A surface that mixes exposed hydrophobic groups with charged side chains poses a chemical problem: a binder must cover the former without stripping the latter of their polar partners. This site on shikimate kinase from Neisseria meningitidis serogroup C is such a surface, and the binder is a nanobody. All structures and binding effects here come from computer modelling rather than measurement.

Target sequence: MKNFNGKLILIGLMGAGKTTLGRQMAQRLDYRFYDSDHEIAAAAGVPIPTIFEMEGEQGFRSRETAILKKLVILPHIVLSTGGGAVLKEENRALIRKSGTVVYLHAPPETLLERTRCDNSRPLLQVADPLAKLRELYAARDPVYRQTADFTVESANCRETVQTLLKRLSR

Starting nanobody: EVQLVESGGGLVQPGGSLTLSCAASGSTFGIDYMAWYRQAPGKKRELVAGINYEGTTYYMDSVKGRFTISRDNAKNSVYLQMNSLRAEDTAVYYCAAGRYFDTWTRYWGQGTLVTVSS

Here is the predicted structure of the unmutated complex.
């Protein structure tokens, strides 16, 4: 396992709590916090669903890679990535060599509970959101595990913060 | 919360023109992107035209040269001038908006019907 170099990168599915955990970890480390999806949308001037409508998935993935390249060179950061960032090999290689990559894991049932009232996610605007989350999980969980330096379970945020702080000090 | 109210829809003959208007009210802080979508019967809602706060525009290919989007930032309003209307432009037109600090959320109006028919 590589030594912690001052860059913490969070991967995982929507609803796992990456942004909440990432903000708290950044506060505890006295680091800057970045959310790559936020940075993509801010640079484009439109919400992410609109990027998909205008440029397709390929256009979004190109913007995602470009933003990741910009963010990973910054010192002393916590970076929350989009759920699909690990789908592109270039992104996996980039984040692995740039910092400590942590998979924030939760089972699909937990992800559903945490996203139940979130009407902003197009993928979950379907008849059976749990089935959709299980599909995404089955496809992506192995990729997250292969990409991450280690996995932590998404529990209450304070407990997860303490677990991460201990792991990073090793 | 953001409320979007469309107006200007109606019945028009092929080749005719209409201007759609949409005004945003309520918690309008940070509204940057505004857009028009449309949904024909049995089809998915599709982006027709968009405009950001600085005036940068987007148009779907089938409406380029016929439709013009514009905005009045002082009034939090967006307009769609539709010229050379065709039967395939018949749809419910929806106003949409997004704030610069919202990564995912878009706000929607109730829609206004445009019917292009002889």
């Amino acid at each position: 396992m590589k030594n912690f170099n001052g860059k913490l990168i969070l991967i995982g599915l929507m609803g796992a709590g990456k942004t909440t955990l990432g903000r708290q970890m950044a506060q505890r480390l006295d680091y800057r916090f970045y959310d790559s999806d936020h940075e993509i949308a801010a640079a484009a001037g439109v919400p992410i669903p609109t990027i998909f409508e205008m440029e397709g998935e390929q256009g979004f993935r190109s913007r995602e890679t470009a933003i990741l390249k910009k963010l990973v060179i910054l010192p002393h950061i916590v970076l929350s990535t989009g759920g699909g960032a690990v789908l592109k090999e270039e992104n996996r290689a980039l984040i692995r060599k740039s910092g400590t990559v942590v998979y924030l894991h939760a089972p699909p049932e937990t992800l559903l509970e945490r996203t139940r009232c979130d009407n902003s996610r197009p993928l979950l605007q379907v008849a059976d959101p749990l089935a959709k989350l299980r599909e995404l999980y089955a496809a992506r969980d192995p990729v997250y595990r292969q990409t991450a330096d280690f996995t932590v379970e998404s529990a209450n945020c304070r407990e997860t913060v303490q677990t991460l702080l201990k792991r990073l000090s090793r | 919360e953001v409320q979007l109210v469309e107006s200007g829809g109606g019945l028009v003959q092929p080749g005719g023109s209409l201007t759609l208007s949409c005004a945003a009210s309520g918690s309008t802080f940070g509204i940057d992107y505004m857009a028009w979508y449309r949904q024909a019967p049995g089809k998915k809602r599709e982006l027709v035209a968009g405009i950001n706060y600085e005036g940068t525009t987007y148009y779907m290919d089938s409406v380029k040269g016929r439709f013009t989007i514009s905005r009045d930032n002082a009034k939090n309003s967006v307009y769609l001038q539709m010229n050379s209307l065709r039967a395939e432009d018949t749809a419910v037109y929806y106003c949409a908006a997004g704030r610069y600090f919202d990564t995912w959320t878009r706000y929607w109006g109730q829609g206004t019907l445009v019917t292009v028919s002889s």

Numbering runs sequentially along each chain, not by an antibody scheme. Initially, the nanobody's CDR3 loop sets Thr103 and Trp104 against target Asp37 and Ile48, while Arg106 pairs with target Glu53. Binder Tyr33 covers target Val46, Pro47 and Thr50, binder Tyr37 meets target Glu53, and binder Leu47 and Tyr58 rest on target Met54.

## Mutant 1: Along CDR3

Gly98Asn/Phe101Tyr/Thr103Val is predicted to be helpful. Asn98 lies against target Pro47, which glycine only grazes, while Tyr101, like phenylalanine, just brushes target His38. Val103 keeps threonine's contacts, including a backbone hydrogen bond to target Ile48, and adds target Ala41, which plausibly suits a methyl better than a hydroxyl. Binder Trp104 also gains hydrogen bonds to target Asp37 and Ser120. No substitution can be credited alone, and all three are carried forward.

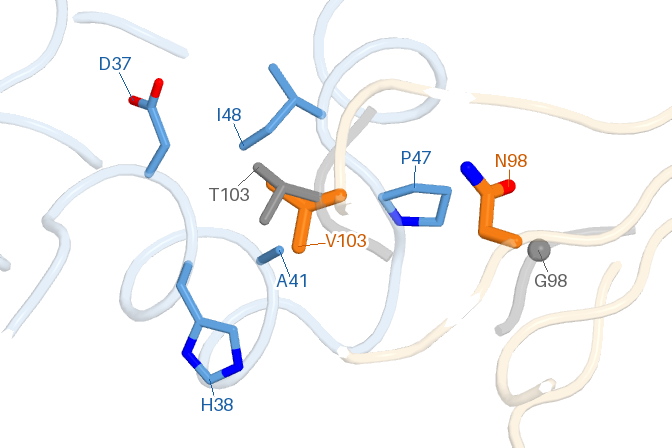
Thr103Val and Gly98Asn, with old side chains gray and new ones orange, beside target Asp37, His38, Ala41, Pro47 and Ile48 in blue. Here and below, any dashes link polar atoms that lie close in one sampled model; the description keeps to bonds found in a majority of the models.

## Mutant 2: Position 106

Arg106Ala is predicted to be very harmful. Arginine touches target Pro49 and forms a salt bridge with target Glu53; with alanine, the nanobody cannot be placed reliably. The charge pair may matter in this sequence, and arginine stays.

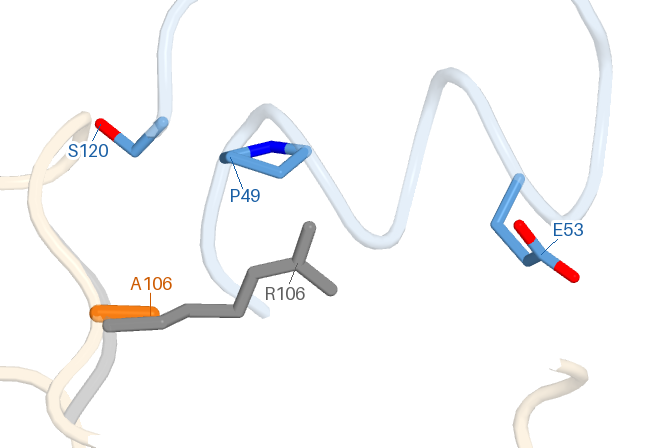
Arg106Ala near target Pro49, Glu53 and Ser120.

## Mutant 3: Across the three CDRs

The prediction for Asp32Asn/Tyr58His/Tyr100Lys is that it is helpful. In CDR2, His58 retains tyrosine's packing against target Val46 and Met54 but gives up a hydrogen bond to the backbone of target Ala44. Before and after, binder position 32 has no stable contact and position 100 only skims target His38. The contacts do not explain the gain, but this becomes the best design so far.

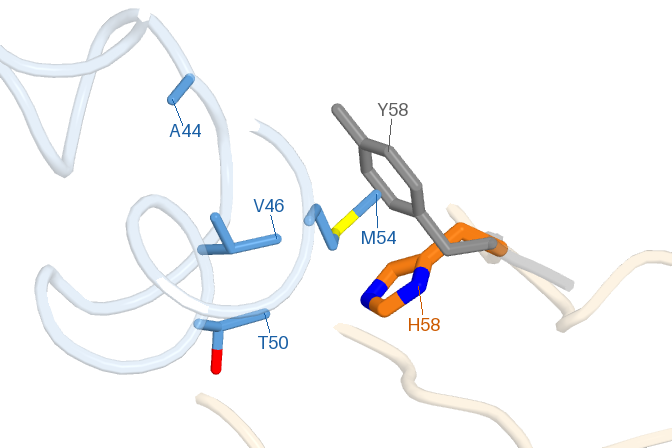
Tyr58His with target Ala44, Val46, Thr50 and Met54.

## Mutant 4: Position 58

The reversal His58Tyr is predicted to be harmful. Tyrosine keeps target Met54 but loses target Val46, although binder Tyr33 picks up target Ala41 and Gly45. This isolates a benefit of histidine, whose smaller ring may fit the patch better, and it is retained.

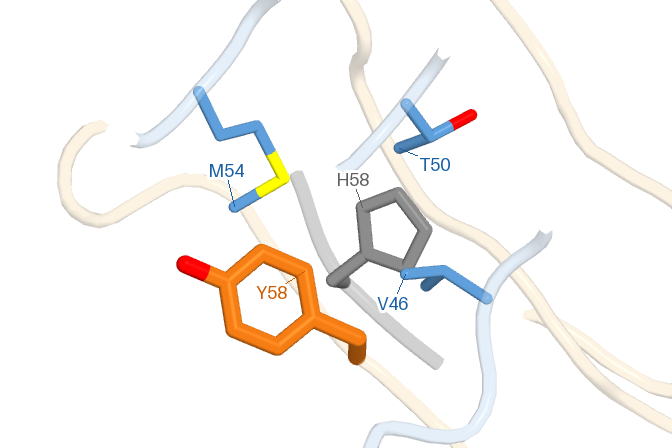
His58Tyr facing target Val46, Thr50 and Met54.

## Mutant 5: Neighbors in CDR3

Together, Val103Tyr/Trp104Gln/Thr105Met are predicted to be very harmful. The original trio spans the target from Asp37 and Ile48 to the loop at Ser120, Arg121 and Pro122. The mutant has no dependable binding geometry and is dropped. Crowding at 103 or loss of the ring at 104 could each contribute.

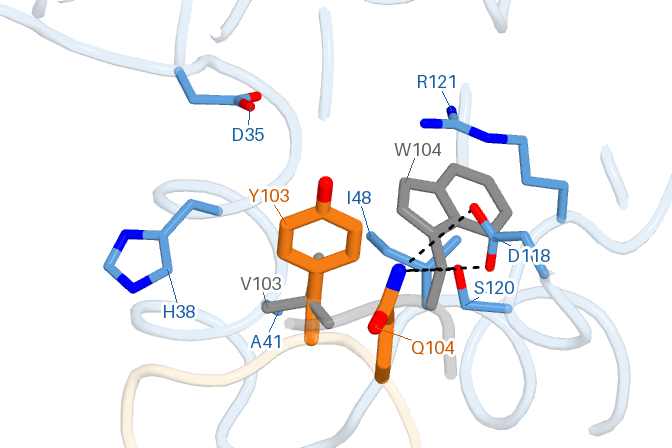
Val103Tyr and Trp104Gln among target His38, Ala41, Ile48, Ser120 and Arg121.

## Mutant 6: Position 104

Trp104Leu alone is predicted to be severely harmful. Tryptophan touches target Ile48, Pro49 and the Ser120 loop while hydrogen bonding to target Asp37. Leucine yields no convincing complex, so tryptophan stays. Hydrophobicity alone seems insufficient: leucine lacks both the indole's breadth and its hydrogen bond donor.

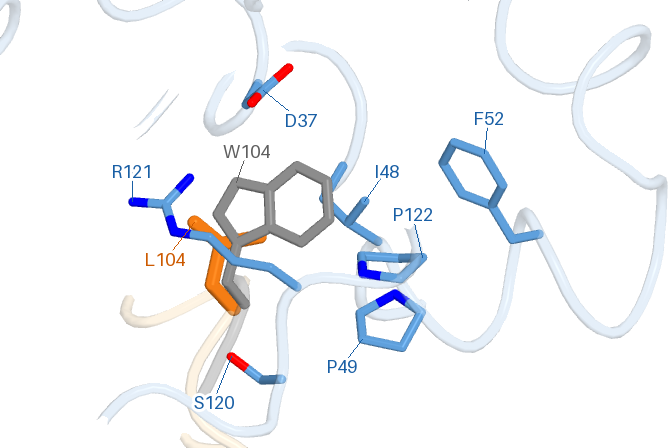
Trp104Leu amid target Asp37, Ile48, Pro49, Phe52 and Ser120 to Pro122.

## Mutant 7: Positions 98, 103 and 106

Asn98Phe/Val103Thr/Arg106Gln is predicted to be strongly harmful. It puts a bulky ring where asparagine meets target Pro47, returns a hydroxyl beside target Ala41 and removes the charge facing target Glu53. No reliable placement emerges to separate these effects, and the set is discarded.

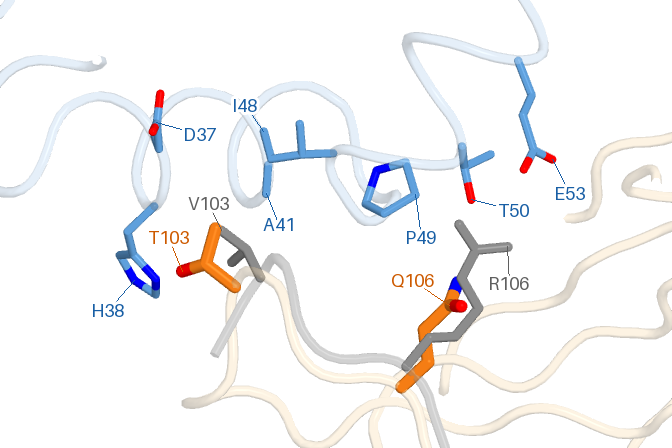
Val103Thr and Arg106Gln with target Asp37, His38, Ala41, Ile48, Pro49 and Glu53.

## Mutant 8: Position 98

For Asn98Asp, the predicted effect is very harmful. Asparagine rests on target Pro47, whereas aspartate leaves the nanobody's position uncertain. Because their shapes are similar, the likely cost is a negative charge beside a nonpolar ring. Asparagine remains.

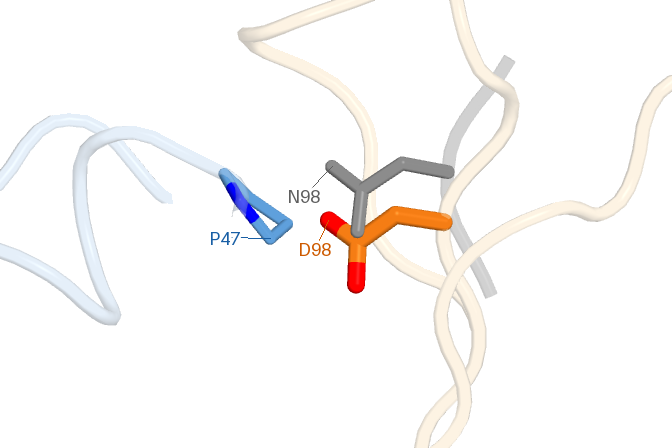
Asn98Asp beside target Pro47.

## Mutant 9: Three aromatic positions

Tyr33Asn/His58Phe/Tyr101Asp is predicted to be highly harmful. Beforehand, Tyr33 in CDR1 covers target Val46 and Pro47, His58 meets target Val46 and Met54, and Tyr101 leans on target His38. Lost aromatic surface may be responsible, but no trustworthy complex shows this, and none of the three is kept.

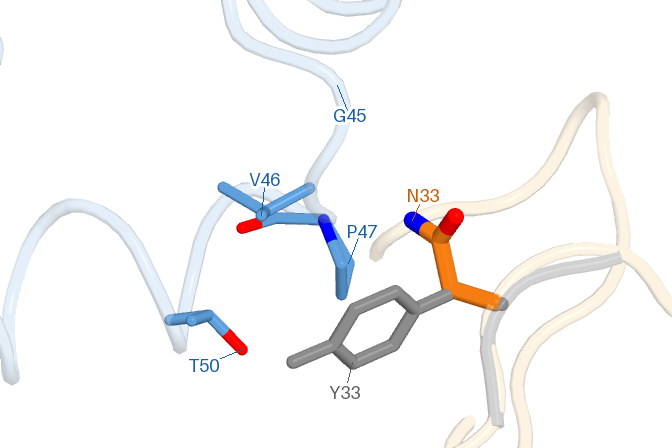
Tyr33Asn, laid onto the earlier design's pose, near target Gly45, Val46, Pro47 and Thr50.

## Mutant 10: Positions 101, 103 and 106

The combination Tyr101Asp/Val103Ser/Arg106Leu is predicted to be harmful. Asp101 lets go of target His38. Ser103 still holds target Ile48 but loses valine's packing against target Asp37, His38 and Ala41. Leu106 trades the salt bridge for contact with target Pro49. Thinner coverage around target His38 may explain the decline, and the best design so far stands.

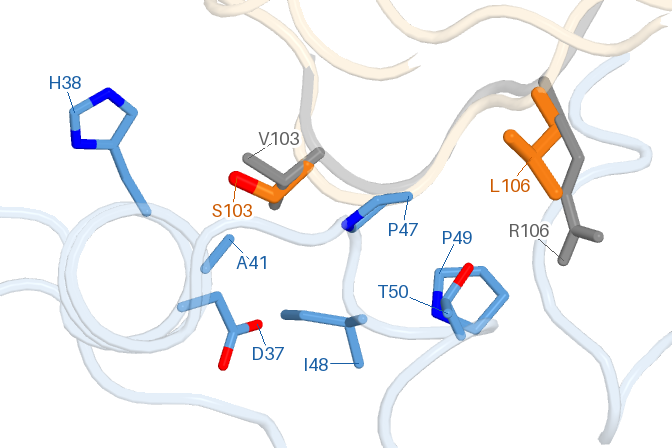
Val103Ser and Arg106Leu with target Asp37, His38, Ala41, Ile48 and Pro49.

## Mutant 11: Positions 33, 101 and 103

Tyr33Val/Tyr101Gln/Val103Leu is predicted to be very harmful. It removes the rings over target Pro47 and His38 and lengthens the side chain beside target Ala41. The complex is too uncertain to assign blame, and the mutant is set aside.

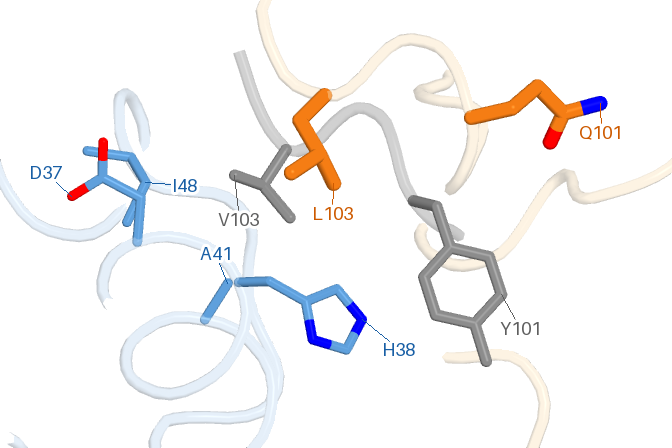
Val103Leu and Tyr101Gln, laid onto the earlier design's pose, near target Asp37, His38, Ala41 and Ile48.

## Mutant 12: Position 106 revisited

Arg106Ala is now predicted to be helpful, and it is carried forward. Alanine makes no lasting contact, so target Glu53 loses its salt bridge, and its hydrogen bond from binder Tyr37 also disappears. Instead, it gains a backbone hydrogen bond with binder Leu47, while binder Tyr33 packs against and hydrogen bonds to target Thr50.

This sequence differs from mutant 2 only by Asp32Asn/Tyr58His/Tyr100Lys. Those substitutions may permit the adjusted fit or offset the lost positive charge. Either way, a substitution's effect can depend on its background.

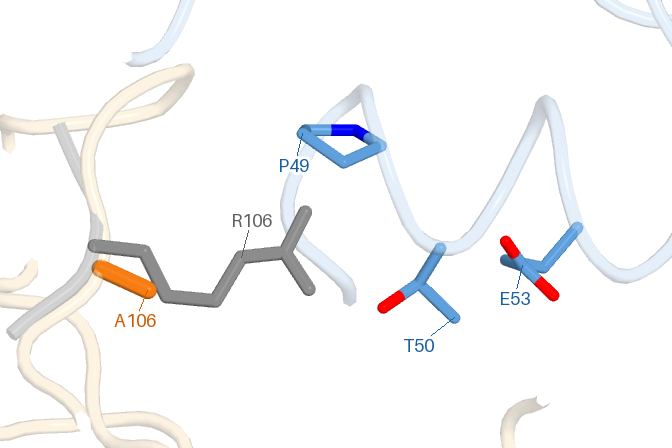
Arg106Ala near target Pro49, Thr50 and Glu53.

## Mutant 13: Position 103

By itself, Val103Tyr is predicted to be strongly harmful. Tyrosine preserves the backbone hydrogen bond and contact with target His38 and Ala41, but loses packing against target Asp37 and Ile48. Binder Trp104 also leaves target Phe52, and binder Tyr37 leaves target Glu53. The ring is probably too large for the loop to seat fully, so valine stays.

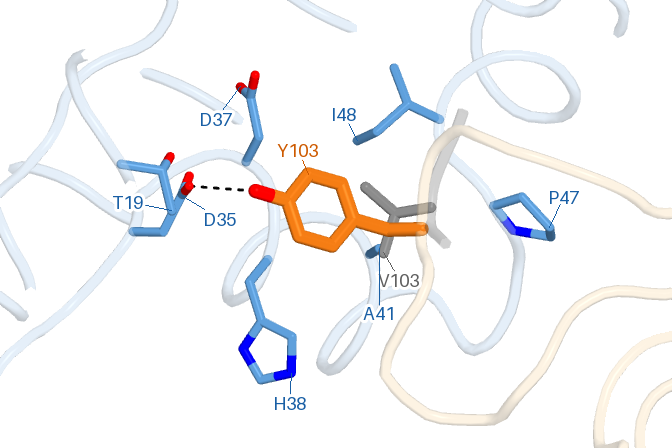
Val103Tyr among target Asp37, His38, Ala41 and Ile48.

## Mutant 14: Positions 33, 98 and 105

A very harmful effect is predicted for Tyr33Trp/Asn98Thr/Thr105Leu. It removes the hydroxyls of Tyr33 and Thr105, residues that hydrogen bond to target Thr50 and Ser120 respectively, and reshapes the cover over target Pro47. With no credible arrangement, the cause remains open, and nothing is adopted.

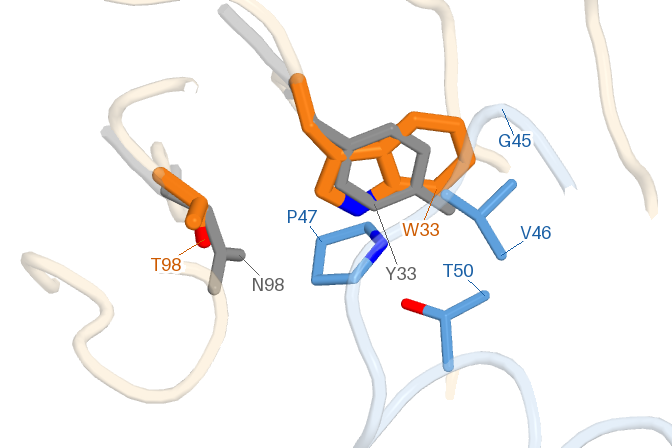
Tyr33Trp and Asn98Thr beside target Gly45, Val46, Pro47 and Thr50.

## Mutant 15: Positions 33, 52 and 104

Tyr33Phe/Asn52Tyr/Trp104Ser is predicted to be severely harmful. Phe33 lacks a hydroxyl for target Thr50, Tyr52 enlarges a CDR2 residue that scarcely reaches target Gly45, and Ser104 removes the indole from target Ile48 and Pro49. The mutant cannot be positioned confidently and is rejected. Losing tryptophan could suffice, judging by mutant 6, but is not isolated here.

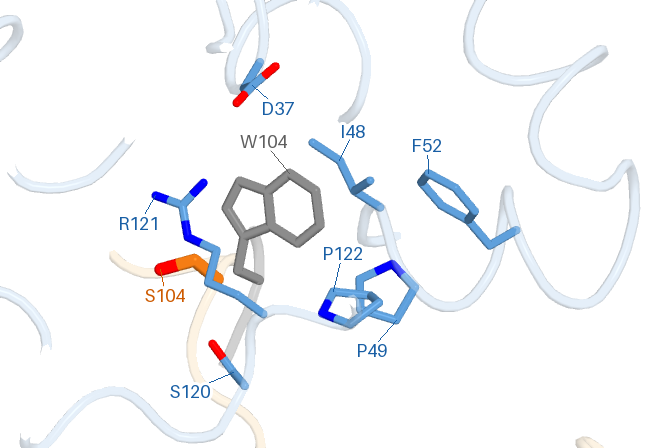
Trp104Ser, laid onto the earlier design's pose, amid target Asp37, Ile48, Pro49, Phe52, Arg121 and Pro122.

## Mutant 16: Position 58 revisited

With Ala106 in place, His58Tyr is predicted to be very harmful. Histidine now touches target Thr50 as well as Val46 and Met54, while tyrosine gives no well-defined complex. A closer fit may leave less room for the larger ring, and histidine is kept.

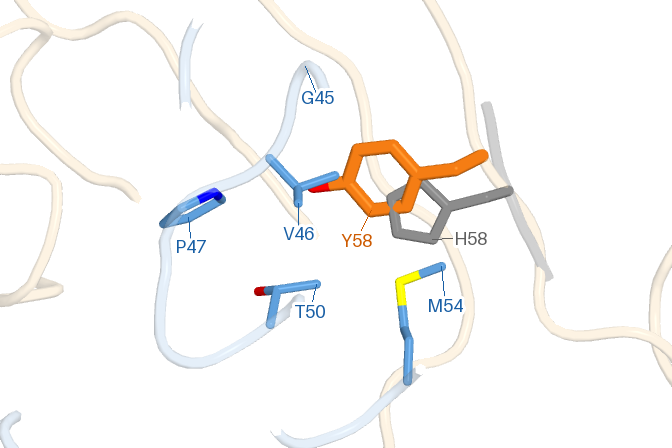
His58Tyr with target Val46, Pro47, Thr50 and Met54.

## What this target wants

The best design overall is mutant 12, carrying Asp32Asn/Tyr58His/Gly98Asn/Tyr100Lys/Phe101Tyr/Thr103Val/Arg106Ala. It is predicted to be far better than the start, with moderate confidence in its interface.

Final nanobody: EVQLVESGGGLVQPGGSLTLSCAASGSTFGINYMAWYRQAPGKKRELVAGINYEGTTHYMDSVKGRFTISRDNAKNSVYLQMNSLRAEDTAVYYCAANRKYDVWTAYWGQGTLVTVSS

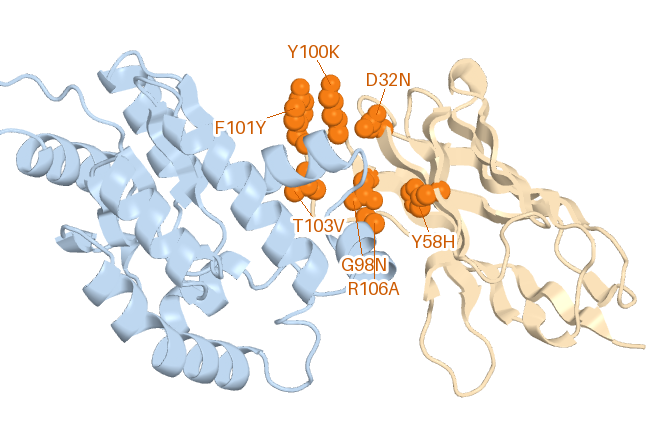
The final complex, with the target pale blue, the binder pale orange and side chains that differ from the start as orange spheres.

The predictions favor a CDR3 with compact, nonpolar valine at 103, its backbone bonded to target Ile48, and tryptophan at 104 spanning target Asp37, Pro49, Phe52 and Pro122. They prefer histidine to tyrosine at binder position 58, over target Val46 and Met54, and neutral asparagine to aspartate at 98, against target Pro47. Binder Tyr33 and Thr105 supply hydrogen bonds, though neither is tested alone, while the nanobody's framework residues Tyr37 and Leu47 cover target Glu53.

They disfavor a bulky ring at binder position 103, a smaller replacement for Trp104 and negative charge at 98. Alanine at 106 is favored over the salt-bridging arginine only once Asn32, His58 and Lys100 are present.